Mutating a nanobody against a bacterial DUF2188 domain-containing protein

Target, a bacterial DUF2188 domain-containing protein: MSKQGQHVVPSERGWSVRKAGSSRASSNHATQQEAIAAATTLARNQRTELYIHGRDGRIRERNSYGNDPHPPKG

Starting nanobody, numbered sequentially along the chain: QLQLVESGGGLVQAGGSMRLSCAASGSSDEDTMGWHRQAPGKQRELVAAIFFDATNYDDSVKGRFTISRDNTKNTVYLQMNSLKVEDTAVYYCARIVPTASSDYIYWGQGTQVTVSS

The predicted pose of the binder on its target:
């Protein structure tokens, strides 16, 4: 039932990247774009999901990088 | 069953403080929990949300309200300080549960907060 993957969430410092199951942020960023870039790298490397939260707590975007048998070059 | 039980509302003078509690059986820090409020004749609006220890506030309450969570009690709190008449509303606890296609929002029954001048 745990949501595996990386989460981009709003925070008092701007935007946080959090791994599912972790109680602490992996990184903090001033802008959503910076947080998305960092979380995307993690999700691709870990072959997992990326969840982008809105300011109201709803998930606005879900991207999957898991179970790709033909990963893109580079 | 998902149940949200709010407590702590009531009447308070402007400048005062109040703490709301929301017992959220079956919740986890993988769910977003939050507080929303609805004043008479207005739309329900976000007040504060928490995901793990990441917090987010509406600009109108920043510096005055603090959301927190006690996972050992499955309880979410809203500490409201420096209350203003404009904070008068019914406050709802919310649990946002993502699904594959959309989010479900579970609402409590609401608790009235009335701030008098």
């Amino acid at each position: 039932m745990s949501k595996q993957g990386q989460h981009v969430v709003p925070s008092e410092r701007g935007w946080s990247v959090r791994k599912a199951g972790s109680s602490r942020a992996s990184s903090n960023h001033a802008t959503q774009q910076e947080a998305i870039a960092a979380a995307t790298t993690l999700a691709r490397n870990q072959r997992t999901e990326l969840y982008i939260h809105g300011r109201d707590g709803r998930i606005r975007e879900r991207n999957s990088y898991g179970n790709d048998p033909h990963p893109p070059k580079g | 069953q998902l149940q949200l039980v709010e407590s702590g509302g009531g009447l308070v003078q402007a400048g005062g403080s109040m703490r709301l509690s929301c017992a959220a059986s079956g919740s986890s820090d993988e769910d977003t929990m939050g507080w929303h409020r609805q004043a008479p004749g207005k739309q329900r609006e976000l007040v504060a949300a928490i995901f793990f220890d990441a917090t987010n506030y509406d600009d109108s309450v920043k510096g005055r309200f603090t959301i927190s969570r006690d996972n050992t009690k499955n309880t979410v709190y809203l500490q409201m300080n420096s209350l203003k008449v404009e904070d008068t509303a019914v406050y709802y606890c919310a649990r946002i549960v993502p699904t594959a296609s959309s989010d479900y929002i579970y609402w409590g029954q609401g608790t009235q907060v009335t701030v008098s001048s």

Every structure and outcome here comes from computer prediction, with nothing measured in an assay.

Step 1. The binder's Phe52, in CDR2, lies against target Arg18 and Ser22, and its Ile96, in CDR3, against target Gly57 and Arg58. What does F52T/I96D do?

Prediction: The pair is expected to hurt, so the starting sequence remains the working design. No reliable pose emerges, though losing hydrophobic surface in both loops is a plausible cause.

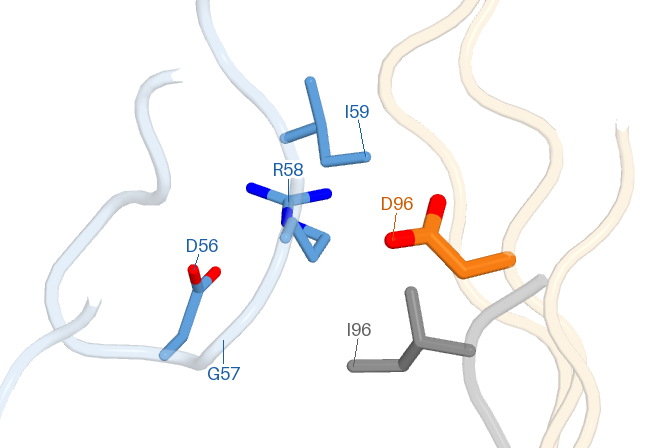
I96D near target Asp56, Gly57, Arg58 and Ile59, with the old side chain gray, the new one orange and target residues blue. The close-ups each come from a single predicted structure, whose polar contacts are dashed; the description keeps to bonds found in a majority of the models.

Step 2. Ile105 in the binder's CDR3 rests on target Arg58. How does the smaller side chain of I105V fare?

Prediction: The mutation is predicted to be neutral and is not kept. Its contacts are uncertain, but valine preserves the branched, hydrophobic character.

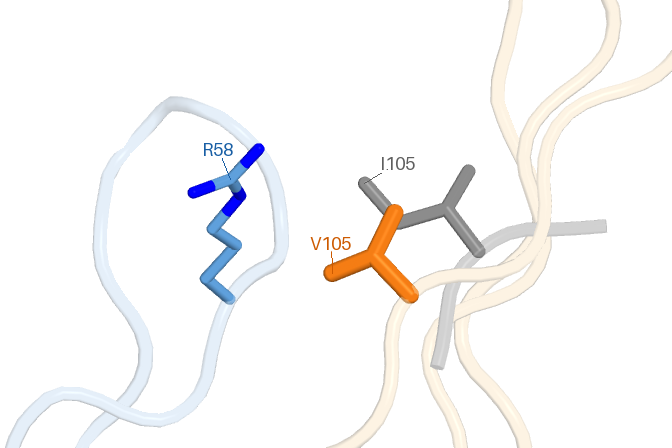
I105V beside target Arg58.

Step 3. The binder's Asp53, in CDR2, forms a salt bridge with target Arg18, while its Pro98, in CDR3, touches target Lys3 and Ile59. What follows from D53Q/P98A?

Prediction: Binding is expected to stay about the same, and neither mutation is adopted. Without a dependable pose, it is unclear why losing the charge is tolerated.

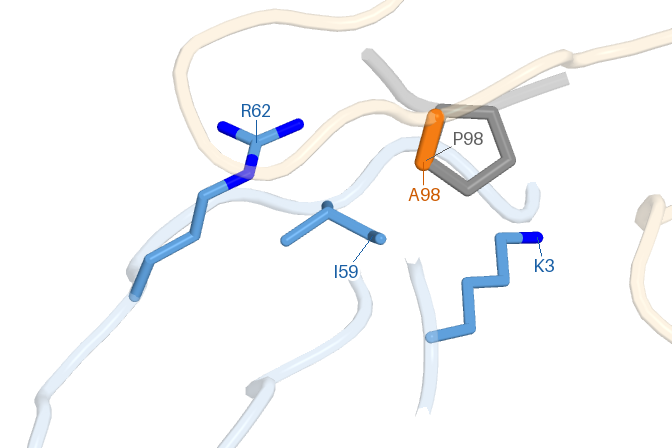
P98A near target Lys3, Ile59 and Arg62.

Step 4. Binder Thr55, in CDR2, hydrogen-bonds to target Glu12 through both backbone and side chain, and binder Ser102, in CDR3, grazes target Arg62. What if T55A/S102A removes both hydroxyls?

Prediction: This is predicted to be beneficial and becomes the working design. Ala55 keeps the backbone bond, Ala102 still grazes the arginine, and the binder's framework Leu46 now meets target Arg55. The hydroxyls appear dispensable, though neither mutation can be credited alone.

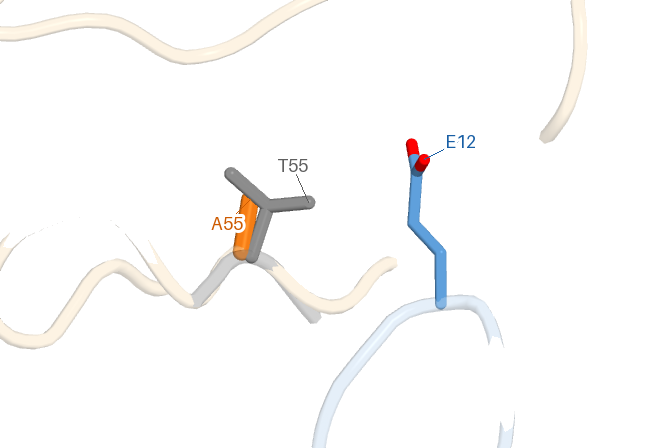
T55A beside target Glu12.

Step 5. The binder's Phe51, in CDR2, nestles among target His7, Val9, Arg18 and His53, and its Asp53 pairs with that same arginine. How does F51H/D53Y turn out?

Prediction: It is predicted to diminish binding sharply and is discarded. The variant cannot be placed reliably, but making a well-packed ring more polar while removing a neighboring salt bridge may undermine the whole patch.

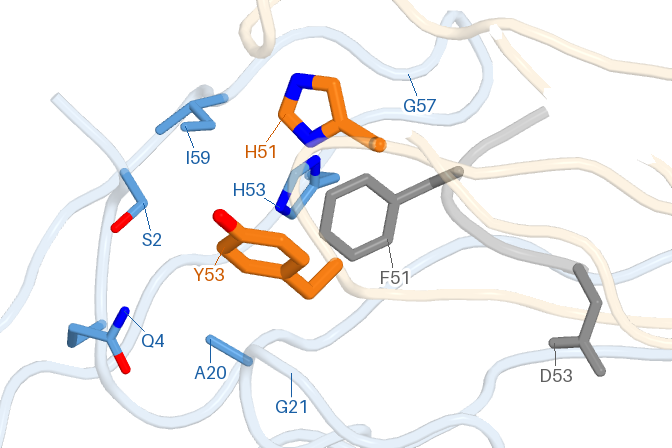
F51H/D53Y with target Ser2, Gln4, Ala20, Gly21, His53, Gly57 and Ile59.

Step 6. In the working design, binder Phe52 leans on target Arg18, and binder Pro98 on target Ile59. What comes of F52N/P98H?

Prediction: The pair is expected to help, and both mutations go forward. Asn52 only brushes target Arg18 and Ser22, while His98 reaches target His53 as well as Ile59. Binder Ala54 settles against target Arg18 and the backbone of binder Ala102 bonds to target Arg62, though binder Asp103 stops packing against target Arg58. The histidine's reach may outweigh the lost phenyl ring, but the effects are not separated.

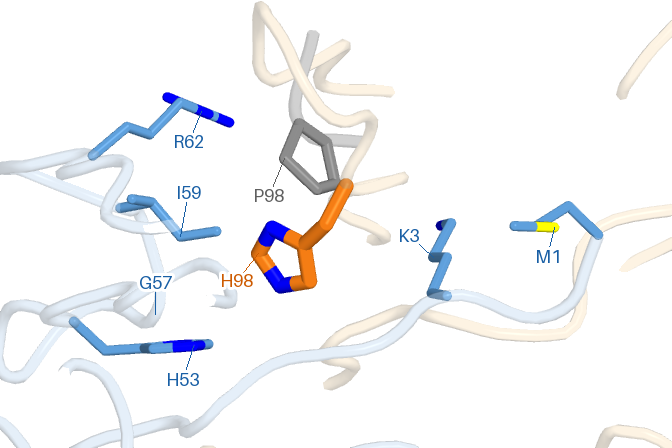
P98H among target Met1, Lys3, His53, Gly57, Ile59 and Arg62.

Step 7. In the binder's CDR3, the Ala100 backbone hydrogen-bonds to target Arg62, while Asp103 forms a salt bridge with that arginine and bonds to the backbone of target Ile59. What about A100V/D103Y?

Prediction: The combination is predicted to be strongly deleterious and is dropped. No trustworthy pose results; the lost charge or the added bulk could be responsible.

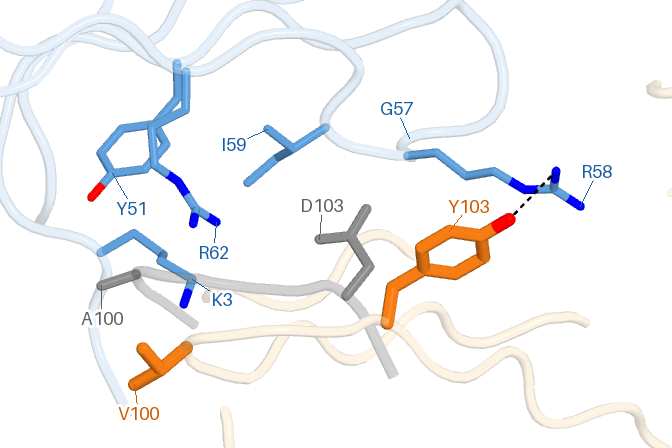
A100V/D103Y with target Lys3, Tyr51, Gly57, Arg58, Ile59 and Arg62.

Step 8. Binder Ala54, in CDR2, sits against target Arg18, and binder Asp103 links target Ile59 and Arg62. Where does A54Q/D103S lead?

Prediction: It is expected to hurt badly, so the working design stands. The contacts are unresolved, but serine cannot replace a salt bridge, and glutamine may crowd the alanine's site.

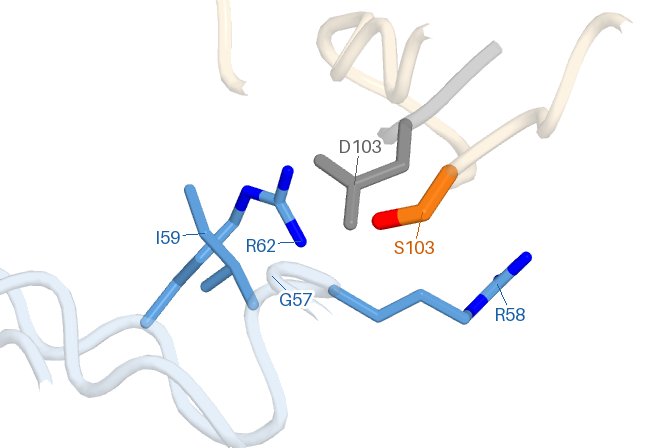
D103S laid onto the earlier design's pose, near target Gly57, Arg58, Ile59 and Arg62.

Step 9. With binder Asp103 still holding target Ile59 and Arg62, what does D103Y do alone?

Prediction: By itself it is predicted to diminish binding greatly, and it is set aside. Tyr103 packs and hydrogen-bonds with target Arg58, giving up both of the aspartate's interactions. Binder His98 gains a bond to the target's Ile59 backbone but leaves target His53, and binder Ala102 and Ile105 lose their holds on target Arg62 and Arg58, respectively. The short, charged aspartate probably anchors much of CDR3, which could also explain steps 7 and 8.

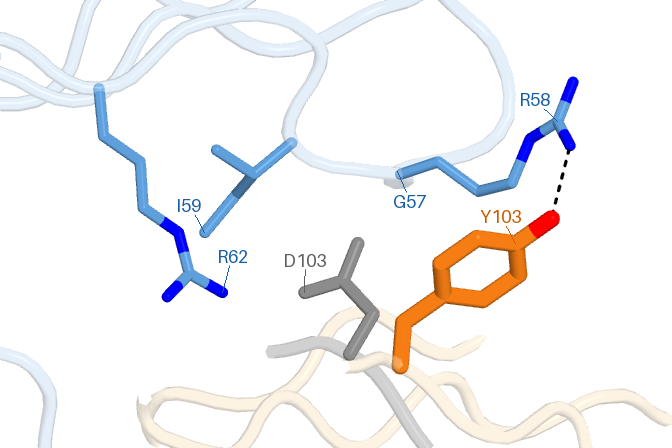
D103Y near target Gly57, Arg58, Ile59 and Arg62.

Step 10. The binder's Ala49, in CDR2, and Ser101, in CDR3, make glancing contact with target Arg55 and Arg62, respectively. What happens when A49E/S101D puts acids there?

Prediction: A strongly deleterious effect is predicted, and neither is kept. No firm pose shows why. A nearby opposite charge may be of little use if the acid lacks room or points the wrong way.

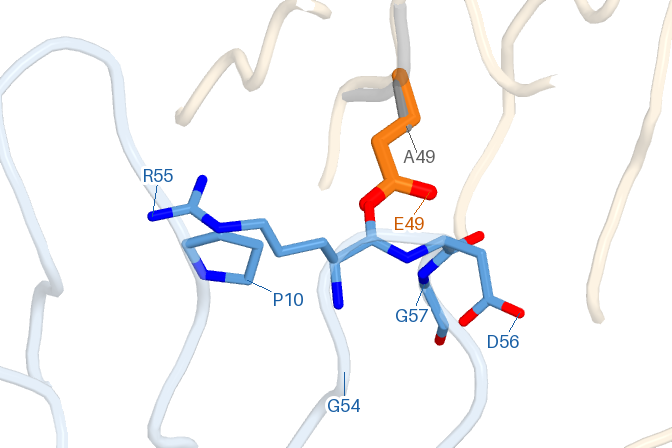
A49E laid onto the earlier design's pose, near target Pro10, Gly54, Arg55, Asp56 and Gly57.

Step 11. Binder Ile105 still rests on target Arg58. How does I105V fare in the present working design?

Prediction: This time it is predicted to boost binding and is adopted. Val105 only skims the arginine, and binder Asn56 gains a hydrogen bond to target Arg55. The local contact does not explain the gain; the contrast with step 2 suggests that the intervening mutations matter.

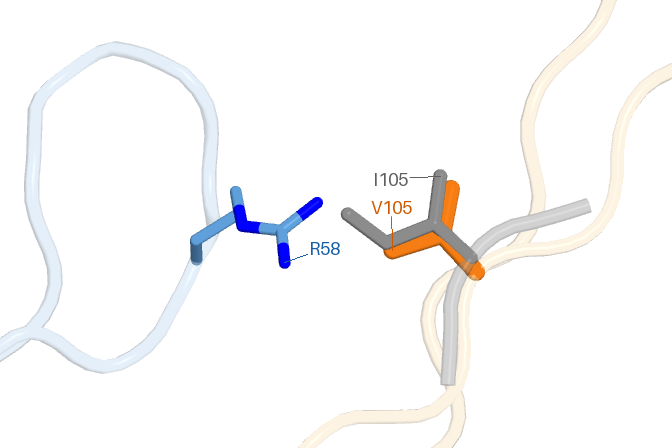
I105V next to target Arg58.

Step 12. Binder Phe51 fills the patch of target His7, Val9, Arg18 and His53, while binder Asp103 engages target Ile59 and Arg62. What is the effect of F51S/D103G?

Prediction: The pair is expected to hurt severely and is rejected. No convincing complex is modelled, probably because each loop loses a central side chain.

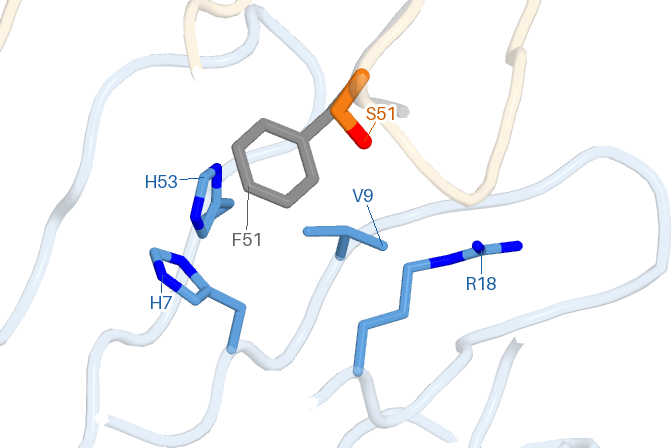
F51S laid onto the earlier design's pose, among target His7, Val9, Arg18 and His53.

Step 13. Binder Asn52 now lies against target Arg18, and the backbone of binder Ala100 bonds to target Arg62. What does N52F/A100G bring?

Prediction: It is predicted to be beneficial, and both mutations enter the working design. The restored Phe52 covers target Arg18, Gly21 and Ser22, and Gly100 keeps the backbone bond, while binder Glu30 loses a bond to the target's Gly21 backbone. Broader aromatic packing may contribute, as may glycine's flexibility.

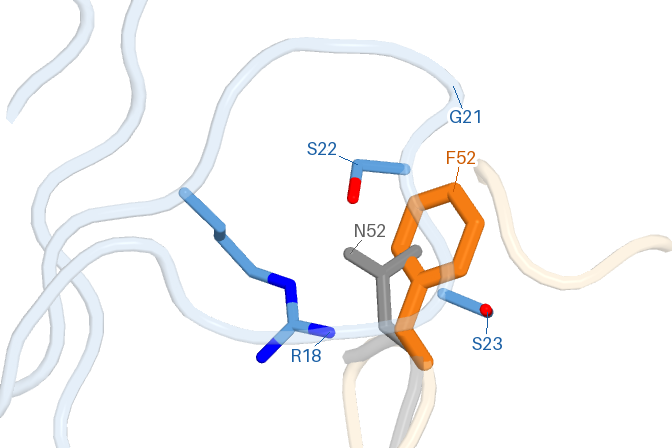
N52F near target Arg18, Gly21, Ser22 and Ser23.

Step 14. The binder's Thr32, in CDR1, lightly touches target His53 and Gly57, and its Ala55 shares a backbone hydrogen bond with target Glu12. How does T32S/A55N compare?

Prediction: A neutral effect is predicted, and the working design is unchanged. Ser32 packs against target Gly57 and bonds to its backbone, and binder Leu46 and Val105 pick up contacts with target Arg55 and Arg58, respectively. Asn55 retains the backbone bond, which seems to depend little on the side chain.

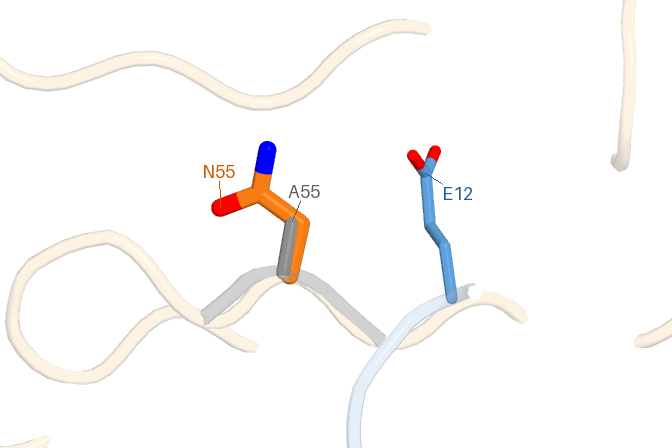
A55N beside target Glu12.

Step 15. Binder Asp53 forms its salt bridge with target Arg18, while binder Ala54 just reaches target Val9, Pro10, Ser11 and Arg18. What results from D53N/A54R?

Prediction: Binding is predicted to diminish steeply, and the pair is left behind. Asn53 keeps only a hydrogen bond to target Arg18, Arg54 meets target Val9 but brings its positive charge close to that arginine, and binder Phe52 slips off target Ser22. Since step 3 tolerates losing the aspartate, repulsion or crowding from the new arginine is the likelier cause.

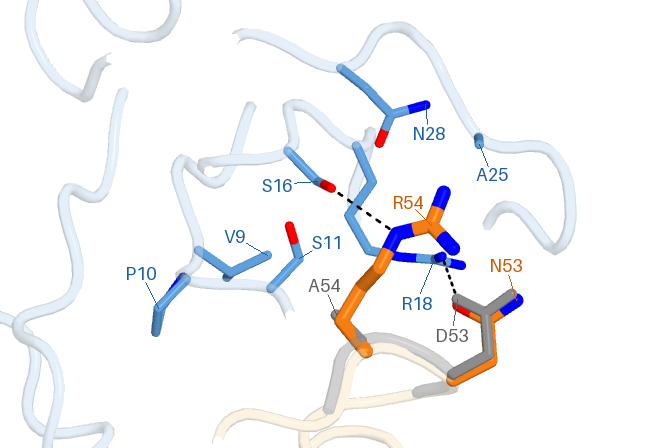
D53N/A54R with target Val9, Pro10, Ser11, Ser16, Arg18, Ala25 and Asn28.

Step 16. Binder Thr32 remains in faint contact with target His53 and Gly57. What does T32S do alone?

Prediction: It is expected neither to help nor to hurt, and is not retained. Ser32 again packs and bonds with target Gly57, while binder Leu46 and Ala49 gain contacts with target Arg55 and Asp56, respectively. The new hydrogen bond may merely replace one to water.

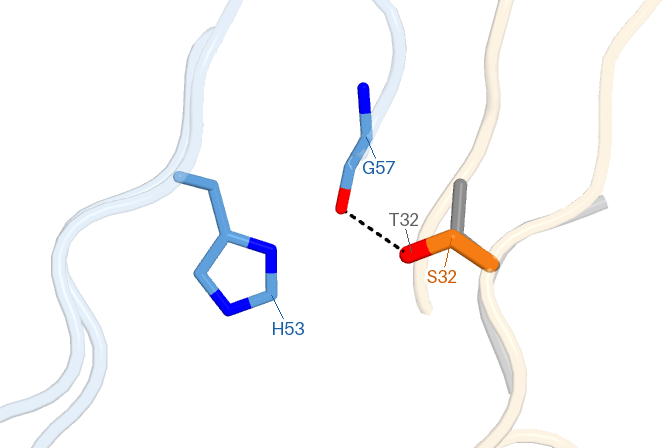
T32S near target His53 and Gly57.

The best design is that of step 13, carrying T55A/P98H/A100G/S102A/I105V. It has a confidently modelled interface and is predicted to bind far better than the start.

Its sequence: QLQLVESGGGLVQAGGSMRLSCAASGSSDEDTMGWHRQAPGKQRELVAAIFFDAANYDDSVKGRFTISRDNTKNTVYLQMNSLKVEDTAVYYCARIVHTGSADYVYWGQGTQVTVSS

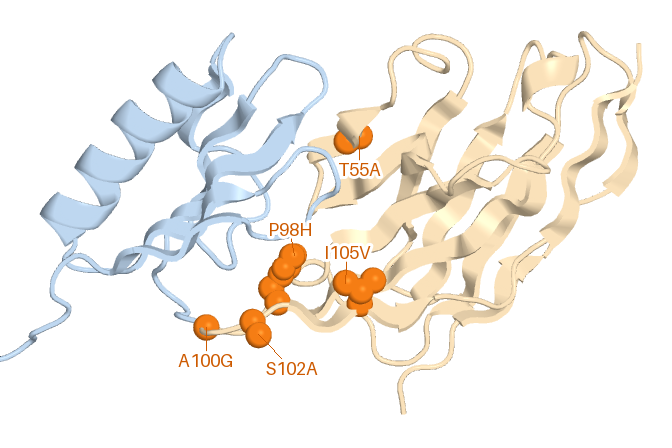
The final complex, with the target pale blue, the binder pale orange and side chains that differ from the start as orange spheres.

What, then, does this target want? In the binder's CDR2, the predictions favor phenylalanine at 51, against target His7, Val9, Arg18 and His53. The best design also surrounds target Arg18 with its own Phe52 and Asp53, although both appear more replaceable. A small residue is favored at binder position 54, and alanine suffices at 55, where the backbone holds target Glu12. Binder Asn56, never varied, bonds to target Arg55.

In CDR3, the clearest predicted preference is aspartate at 103, joining target Arg62 and the Ile59 backbone. Around it, the favored binder places His98 against target Met1, His53 and Ile59, rests Ile96 on target Gly57 and Arg58, and has valine at 105. Its small Thr99, Gly100 and Ala102 offer their backbones to target Arg62.

The predictions argue against replacing binder Asp103. On the weaker evidence of paired mutations, they also disfavor polar replacements for binder Phe51, long or positive side chains at 54, and acids at 49, 96 or 101, however close a target arginine may be.